Shaping an antibody Fv against a GNAT family acetyltransferase

The target was a GNAT family acetyltransferase from Lachnospiraceae, possibly just one domain of the protein. The site lay mainly along strands, with neighboring loops and helices contributing.

Target sequence: MITDHNLPLNYIKKENLTGSYQGMRFMFTKEEEGLLVYIWPEPYCFEKTEDAKKTAKLFDFSEEGKLAAIDWMNEQYQARKSEWQSAVDY

Starting heavy chain (HC) and light chain (LC): VH: EVQLVESGGGLVQPGGSLRLSCAASGFTISDYQIHWVRQAPGKGLEWVAKISPRSGKTYYADSVKGRFTISADTSKNTAYLQMNSLRAEDTAVYYCSRNDEYNTYSPFDYWGQGTLVTVSS VL: DIQMTQSPSSLSASVGDRVTITCRASQDVFFFLAWYQQKPGKAPKLLIYSNRNLESGVPSRFSGSRSGTDFTLTISSLQPEDFATYYCQQGRSGRVVTFGQGTKVEIK

Computed backbone of the complex, before any changes:
């Protein structure tokens, strides 16, 4: 499960922060006064991934919003688990 | 089957009030954001307001801010638009629609049939 | 607010014609653009989301494309059922939503 480890808002305020969790890629961005978080399946980077495969949700740019974003990411991981794990099936 | 059904439209005088309902079936509204979009006769679409029933967060177009209130009752699977201080320019067909609560930028995939609001002396 | 300027406001075309409708955004809207079709007396119907992805059941003659802040809906070979008004829609802020003013496609 994704945790609040090394996801500092002061970094995200200035630069996009990307990562991955077991087949799910993610990116934290600042959108005006909001925390905009994208998720998409591996293997490609954000720019190479079809837009239809990307899911995005806006949260408040605050510690509370970041925790809500992490909860959402874990919820989406479990709800769409086959989508994140299908990249290993061949 | 997914349906959205608007009701509560009618004729009202300027300065009056009216409450619209958007009854949802075939889905749970707390999994979605519910939007109101209006269309004046012979004119284009104008977004009015949205609510996330799950979080209670609401947003409004500047043209209706302070006069309209969007709300939701998840036990009735219904969203509402309370329209106060109505003006002639609020005359329109009012549609409700939805997008995914878990994807802020998902499109409006289902729309109701609309309900007509006429604001006239 | 991001303004969407849709052009043309109306056009006349014959069955079989290639039709192109453009929306220009006053700022980048990323991939958060959708296209809707509306027939008289009916609610809008989703055609395209995320700039160019067809909604299920939409014929392949419809396509969407992007060049910078210019977004284009194309109907490769106009059919009788395609006479309608078309709207683009964006919601980049995640809080408010804006539609283009619409393009009415009429039979010539």
């Amino acid at each position: 499960m994704i945790t609040d480890h090394n996801l500092p808002l002061n970094y995200i305020k200035k630069e996009n922060l990307t990562g991955s969790y077991q087949g799910m890629r993610f990116m934290f961005t600042k959108e005006e006064e909001g925390l905009l978080v994208y998720i998409w399946p591996e293997p490609y980077c954000f720019e190479k991934t079809e837009d239809a495969k990307k899911t995005a949700k806006l949260f408040d740019f605050s510690e509370e919003g970041k925790l809500a974003a992490i909860d959402w990411m874990n919820e989406q991981y479990q709800a769409r688990k086959s989508e994140w794990q299908s990249a290993v099936d061949y | 089957e997914v349906q959205l059904v608007e009701s509560g439209g009618g004729l009202v005088q300027p300065g009056g009030s009216l409450r619209l309902s958007c009854a949802a079936s075939g889905f749970t509204i707390s999994d979605y954001q519910i939007h109101w979009v209006r269309q004046a006769p012979g004119k284009g679409l104008e977004w009015v307001a949205k609510i996330s029933p799950r979080s209670g967060k609401t947003y409004y177009a500047d043209s209706v801010k302070g006069r309209f209130t969007i709300s939701a009752d998840t036990s009735k699977n219904t969203a509402y638009l309370q329209m106060n201080s109505l003006r002639a320019e609020d005359t329109a067909v009012y549609y409700c629609s939805r997008n995914d609560e878990y994807n802020t930028y998902s499109p409006f995939d289902y729309w109701g049939q609309g309900t007509l609001v006429t604001v006239s002396s | 607010d991001i303004q969407m300027t849709q052009s043309p406001s109306s056009l006349s075309a014959s069955v079989g014609d290639r039709v192109t409708i453009t929306c220009r955004a006053s700022q980048d809207v990323f991939f958060f653009l959708a296209w809707y079709q509306q027939k008289p007396g009916k609610a809008p119907k989703l055609l395209i989301y995320s700039n160019r992805n067809l909604e299920s059941g939409v014929p392949s003659r419809f396509s969407g494309s992007r060049s910078g802040t210019d977004f284009t809906l194309t109907i490769s070979s106009l059919q009788p059922e395609d006479f309608a008004t078309y709207y683009c829609q964006q919601g980049r802020s995640g809080r408010v939503v804006t539609f283009g003013q619409g393009t009415k496609v009429e039979i010539k």

Numbering runs sequentially along each chain, and residues without HC or LC belong to the target. Every structure here, like every gain, loss or tie in binding, was a computational estimate and not a measurement.

At the start, HC CDR3 lay along the target strand from T55 to L58 and reached the helix residue W72. LC F31 and LC F32 rested against Y38 and its neighbors. Salt bridges joined HC E101 to target K57, HC K57 to target D60, and LC R92 to target E31.

With LC R52->V, the binder was predicted to bind less avidly than the starting design. Neither side chain at this CDR2 position held a steady target contact. Elsewhere, LC N51 gained a hydrogen bond to D51 while HC T104 lost its packing against K57, so any effect was probably indirect.

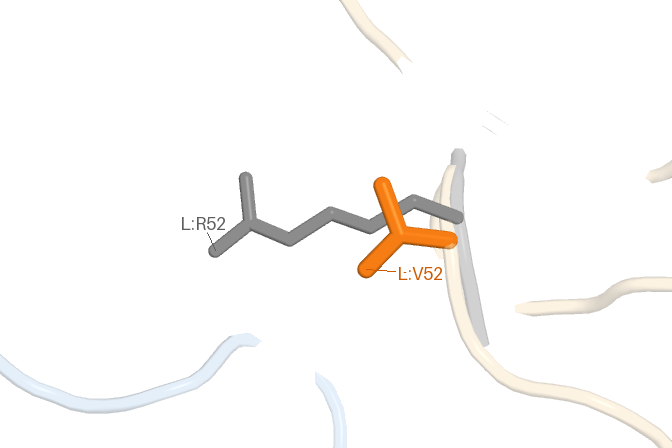
LC R52->V, with no target residue near enough to draw; close-ups show old side chains in gray, new ones in orange and target residues in blue. In every panel, a dashed line is a polar contact in that particular model; a bond that most other predictions lack is treated as absent in the text.

LC N53->A made predicted binding essentially no different. The asparagine in CDR2 had rested against A52, whereas alanine only grazed it, suggesting that this contact contributed little. The starting design remained the running best.

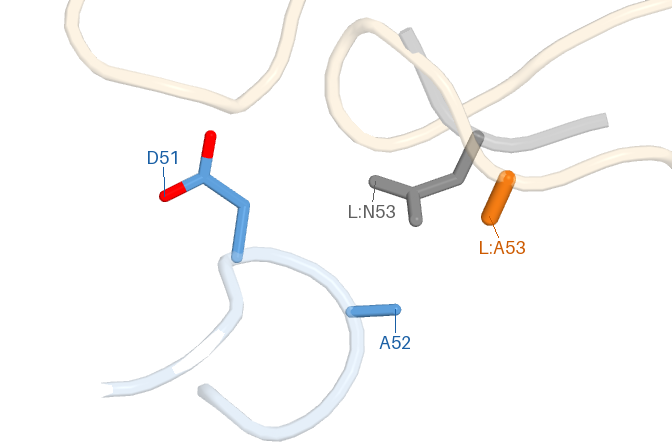
LC N53->A beside target D51 and A52.

Versus the running best, the mutant with HC Y102->F, HC T104->D and LC N53->A bound better in the prediction, and all three substitutions were carried forward. Phenylalanine kept the backbone hydrogen bond and packing with W72 and also reached E75 and Q76. Aspartate preserved the hydrogen bonds to the backbone of A56 and L58, adding a salt bridge to the positively charged K57. Since the LC substitution had been neutral alone, the gain probably came from the HC pair, whose shares could not be separated.

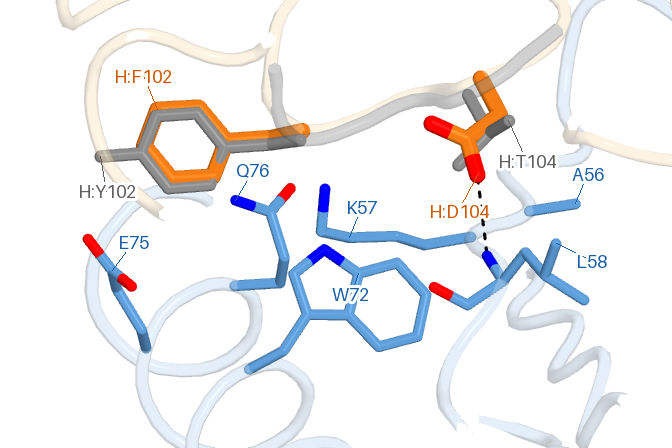
HC Y102->F and HC T104->D with target A56, K57, L58, W72, E75 and Q76.

For HC P107->G, the computed verdict was strongly unfavorable. Neither residue made a steady target contact, but proline restricts the backbone whereas glycine frees it, so CDR3 may have lost support. Consistent with that, HC Y105 shifted from L36 toward K54 and T55, and HC D104 lost its salt bridge.

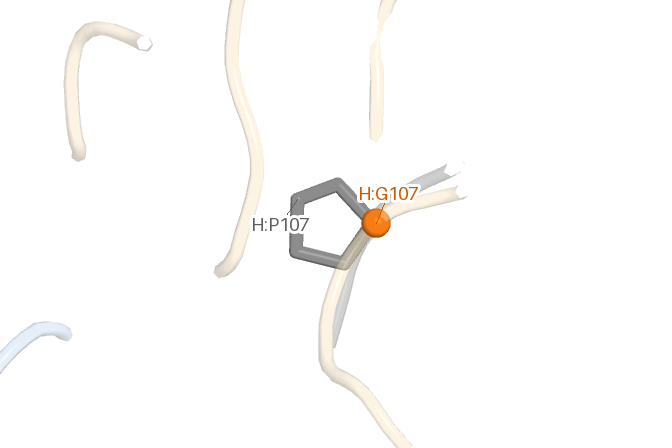
HC P107->G, with no target residue close enough to be drawn.

Swapping in HC Y105->A left a stronger predicted binder, which became the running best. Tyrosine had leaned on L36 and A56, while alanine only brushed A56. LC F32 now reached A56 and LC S93 met E31, so removing the bulky ring may have let the light chain settle more snugly. The gain came even though the salt bridge from HC D104 to K57 disappeared.

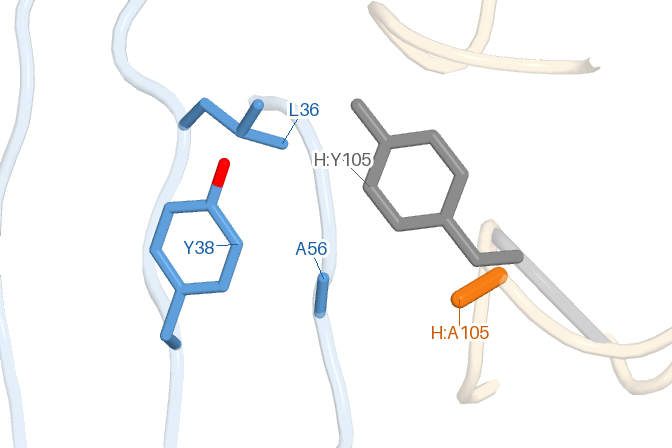
HC Y105->A near target L36, Y38 and A56.

Predicted binding after HC F102->Y, HC N103->D and LC A53->V was reduced. Tyrosine retained the W72 contacts, aspartate still lay against T55 and hydrogen-bonded to the A56 backbone, and valine restored packing with A52. These contacts did not explain the decline. A charge placed against the target's backbone could be costly, but that substitution was not tested alone.

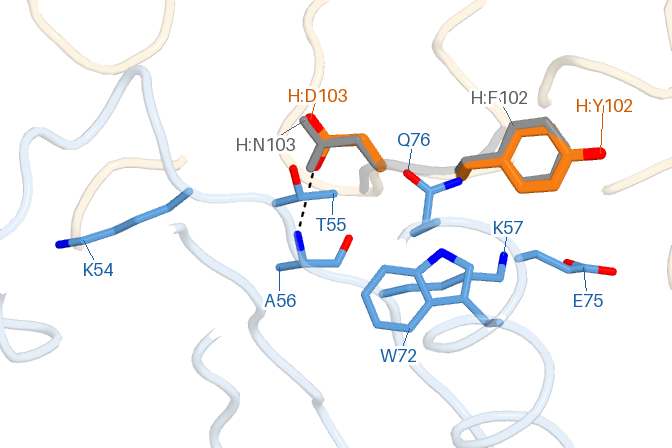
HC F102->Y and HC N103->D with target K54 through K57, W72, E75 and Q76.

With HC F102->L, LC F31->L and LC N51->G, the binder was expected to bind about as before, and the running best stood. HC L102 kept both interactions with W72 and also touched K57. LC L31 held Y38, D51 and K54 but not F46, and glycine gave up the hydrogen bond to D51. Aliphatic side chains thus seemed acceptable in place of both rings, although gains and losses may have canceled.

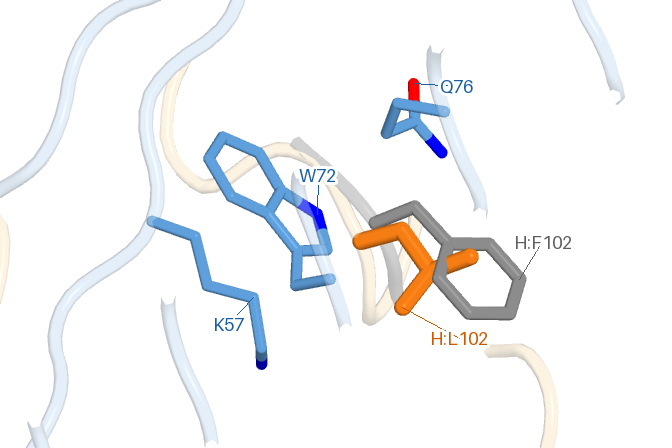
HC F102->L beside target K57, W72 and Q76.

HC D104->T together with LC Y49->L made computed binding much weaker. Threonine made the same strand contacts as aspartate, and framework position LC 49 had no steady contact before or after. Elsewhere, LC D1 came near the like-charged E32, LC S93 left E31, and LC F30 met F46. Losing negative charge near K57 or disturbing the framework's support of the loops could each have mattered.

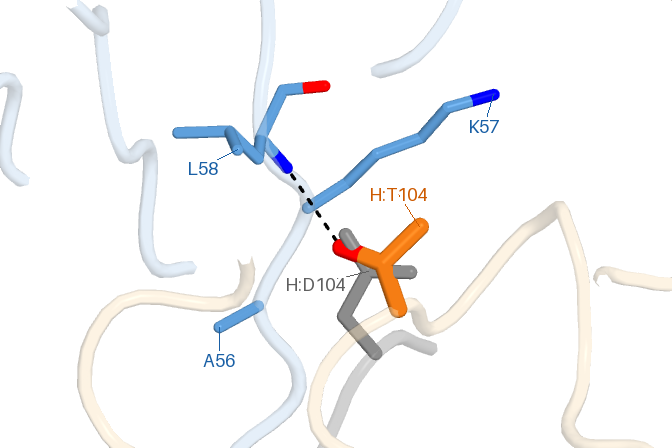
HC D104->T against target A56, K57 and L58.

Versus the running best, LC F30->Y with LC R92->L bound about equally well in the model and was not kept. Either ring at LC 30 only skimmed the target. Leucine in CDR3 traded the salt bridge with E31 for faint contact with E31 and L36. That bridge therefore looked dispensable, perhaps because water competes well for exposed charges.

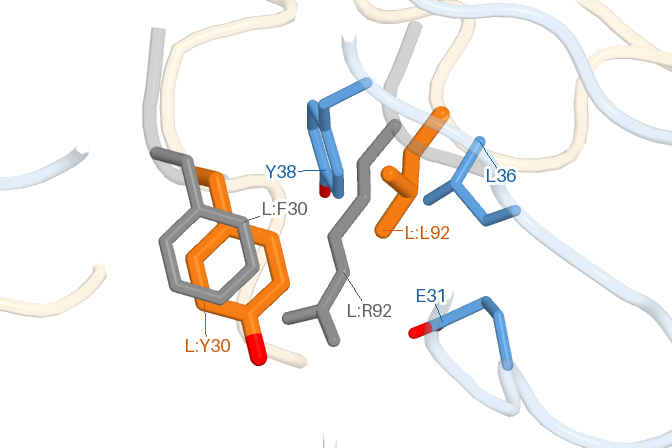
LC R92->L and LC F30->Y near target E31, L36 and Y38.

For HC E101->Q with LC S50->Y, the predicted verdict was unfavorable. Glutamine kept the backbone hydrogen bond to K57 but, being neutral, could not form the salt bridge. Tyrosine in LC CDR2 extended serine's contact with D51 to A52. The missing charge was a plausible cause, as was the added bulk beside the helix.

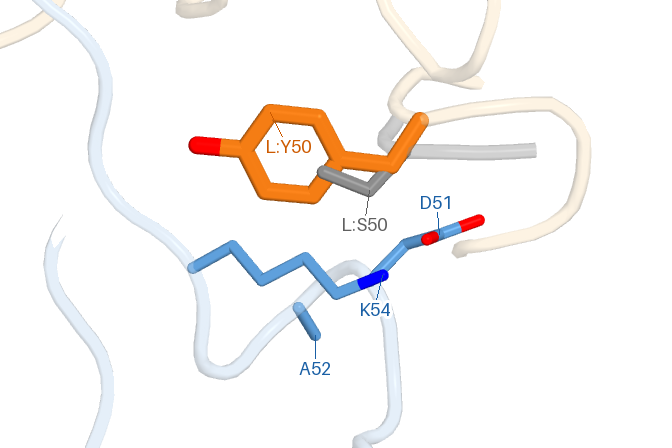
LC S50->Y beside target D51, A52 and K54.

Swapping in LC S50->R alone left a weaker predicted binder. Arginine lay against D51 and A52 and hydrogen-bonded to the backbone of A52 and K54, where serine had simply touched D51. The extra contacts may not have repaid the cost of confining a long, charged side chain. With the tyrosine mutant, this suggested a preference for a small residue.

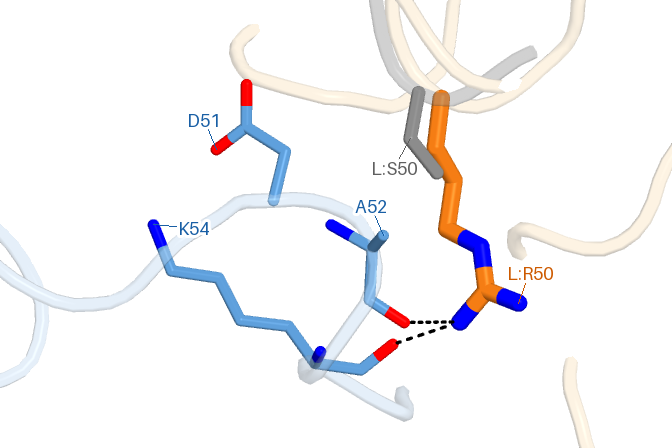
LC S50->R with target D51, A52 and K54.

Predicted binding after LC F31->I and LC S93->G was improved, and this mutant became the running best. Isoleucine in CDR1 kept Y38, D51 and K54 while giving up F46. Glycine in CDR3 replaced serine's packing against E31 with light touches on E31, L36 and L58. LC S50 also gained contact with A52, and LC R92 with the body of E31. Smaller side chains may again have allowed a closer fit, though neither substitution could be credited alone.

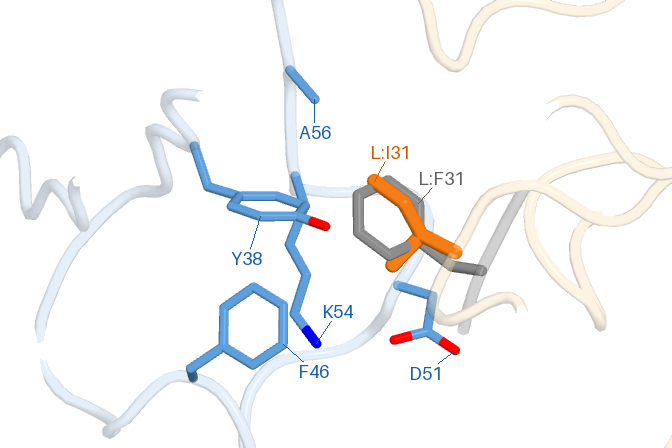
LC F31->I among target Y38, F46, D51, K54 and A56.

With HC F102->Q, HC D104->Y and LC G94->Y, the binder was predicted to bind far less avidly. Glutamine replaced nonpolar packing against W72 with hydrogen bonds to W72 and K57. HC Y104 lost the hydrogen bond to L58, and LC Y94 pressed against E31 and L58. LC F32, LC R92 and LC R95 each lost a packing contact, suggesting that the new rings crowded the interface.

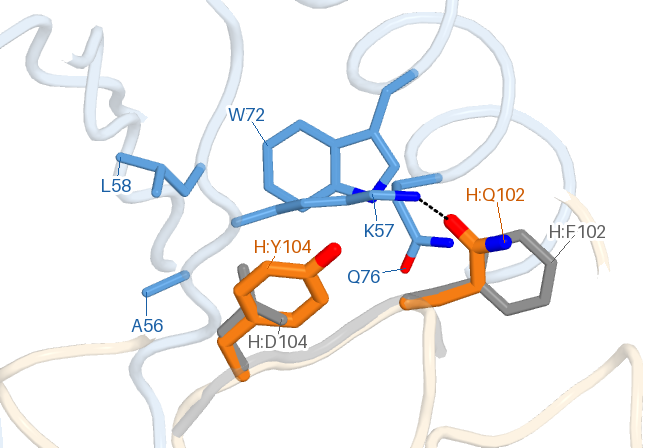
HC F102->Q and HC D104->Y with target A56, K57, L58, W72 and Q76.

HC D104->A with LC R95->M made modelled binding weaker. Alanine kept only the backbone pairing with A56. Arginine had formed a salt bridge with E32 and a hydrogen bond to the E31 backbone, whereas methionine merely lay against these residues and L58. The bridge from HC K57 to D60 and the backbone bond from HC E101 to target K57 also vanished, so the decline plausibly reflected a broad loss of polar contacts.

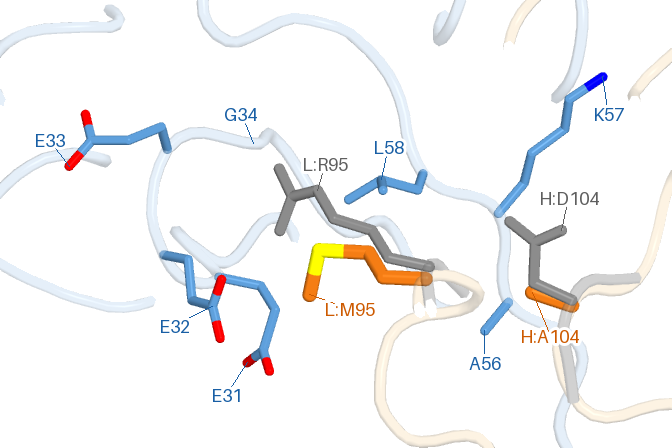
LC R95->M and HC D104->A with target E31 through G34 and A56 through L58.

Versus the running best, HC N103->F with LC I31->V and LC S50->A bound far worse in the prediction. The Fv adopted a different pose, with phenylalanine against H5, L7, L17 and F26, alanine against Y11, and valine without a steady partner. Phenylalanine cannot make asparagine's side-chain hydrogen bond, which may have helped release the strand, but three changes left the cause uncertain.

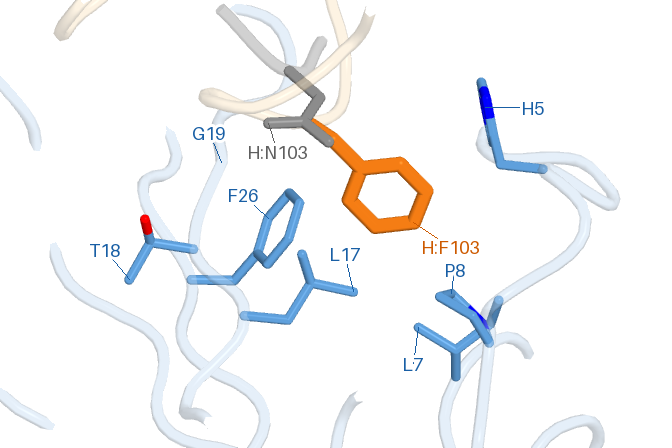
HC N103->F, with the old binder laid onto the new pose, near target H5, L7, L17 and F26.

For HC F102->V, HC N103->M and HC A105->Y, the computed verdict was strongly unfavorable. The model could not place this mutant reliably, so no new contacts could be read. It had lost the ring beside W72 and the amide that bonded to A56, and it restored a tyrosine whose removal had helped.

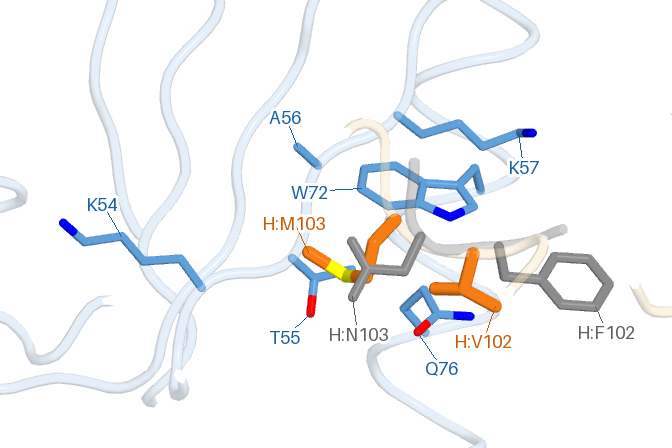
HC F102->V and HC N103->M, laid onto the earlier design's pose, near target K54 through K57, W72 and Q76.

Swapping in LC F30->W and LC I31->H left a much weaker predicted binder. Tryptophan lost even the slight contact with Y38. Histidine kept Y38 and D51 but not K54, and LC F32 slipped off L36. A more polar residue may have suited this patch poorly, or the larger neighboring ring may have distorted CDR1.

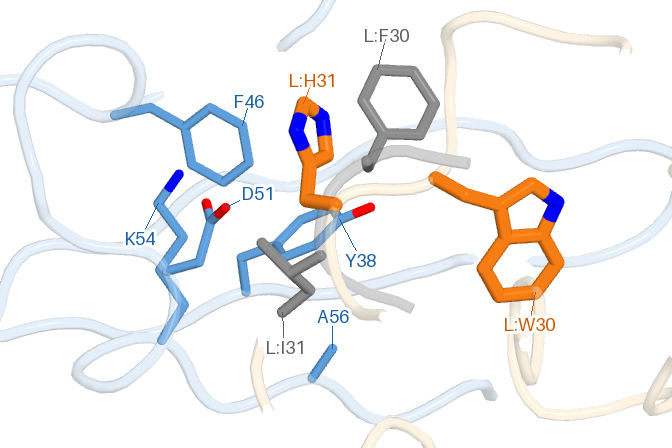
LC I31->H and LC F30->W with target Y38, F46, D51, K54 and A56.

Predicted binding after HC E101->L, LC F30->Y and LC N51->H was sharply reduced. Leucine retained the backbone hydrogen bond to K57 but lost the salt bridge. Tyrosine remained peripheral, and histidine kept the hydrogen bond to D51 while adding packing there. LC F30->Y had earlier appeared in a neutral mutant, whereas both mutants lacking HC E101 declined, which pointed toward that charge without isolating it.

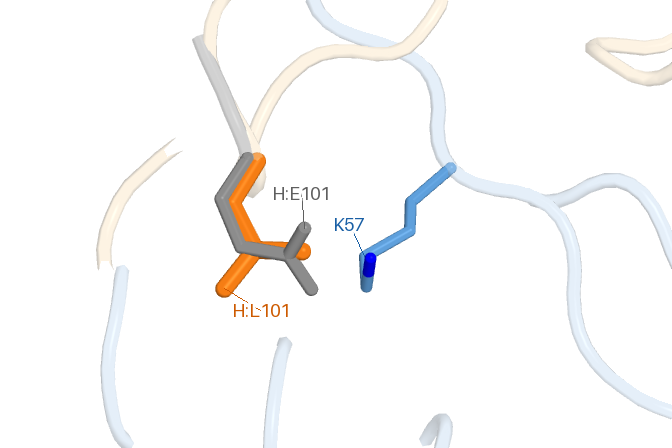
HC E101->L beside target K57.

The best design overall was the one that gained LC F31->I and LC S93->G, on top of HC Y102->F, HC T104->D, HC Y105->A and LC N53->A. It was predicted to bind far better than the start, with a confidently modelled interface.

Final sequences: VH: EVQLVESGGGLVQPGGSLRLSCAASGFTISDYQIHWVRQAPGKGLEWVAKISPRSGKTYYADSVKGRFTISADTSKNTAYLQMNSLRAEDTAVYYCSRNDEFNDASPFDYWGQGTLVTVSS VL: DIQMTQSPSSLSASVGDRVTITCRASQDVFIFLAWYQQKPGKAPKLLIYSNRALESGVPSRFSGSRSGTDFTLTISSLQPEDFATYYCQQGRGGRVVTFGQGTKVEIK

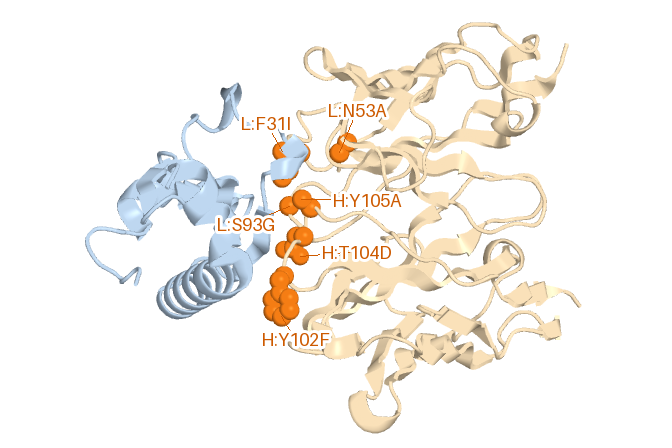
The whole final complex, with the target in pale blue, the binder in pale orange and side chains that differ from the start as orange spheres.

The predictions favored a binder that followed the target strand from T55 to L58, with asparagine at HC 103 and aspartate at HC 104 supplying hydrogen bonds. Beside these, they favored glutamate at HC 101 for target K57 and a nonpolar residue, phenylalanine or perhaps leucine, at HC 102 for W72. On the light chain, the preferred design covered the Y38 patch with hydrophobic LC I31 and LC F32. HC K57 and LC R95 paired with the acidic D60 and E32, while the salt bridge from LC R92 seemed optional. Many of these preferences rested on combined substitutions and remained tentative.

The single substitutions spoke more clearly: the predictions favored alanine over tyrosine at HC 105, serine over arginine at LC 50, and keeping HC P107 and LC R52 despite their lack of steady target contacts. They argued against adding bulk just to gain contacts, loosening HC CDR3, or stripping the polar groups that met the target strand.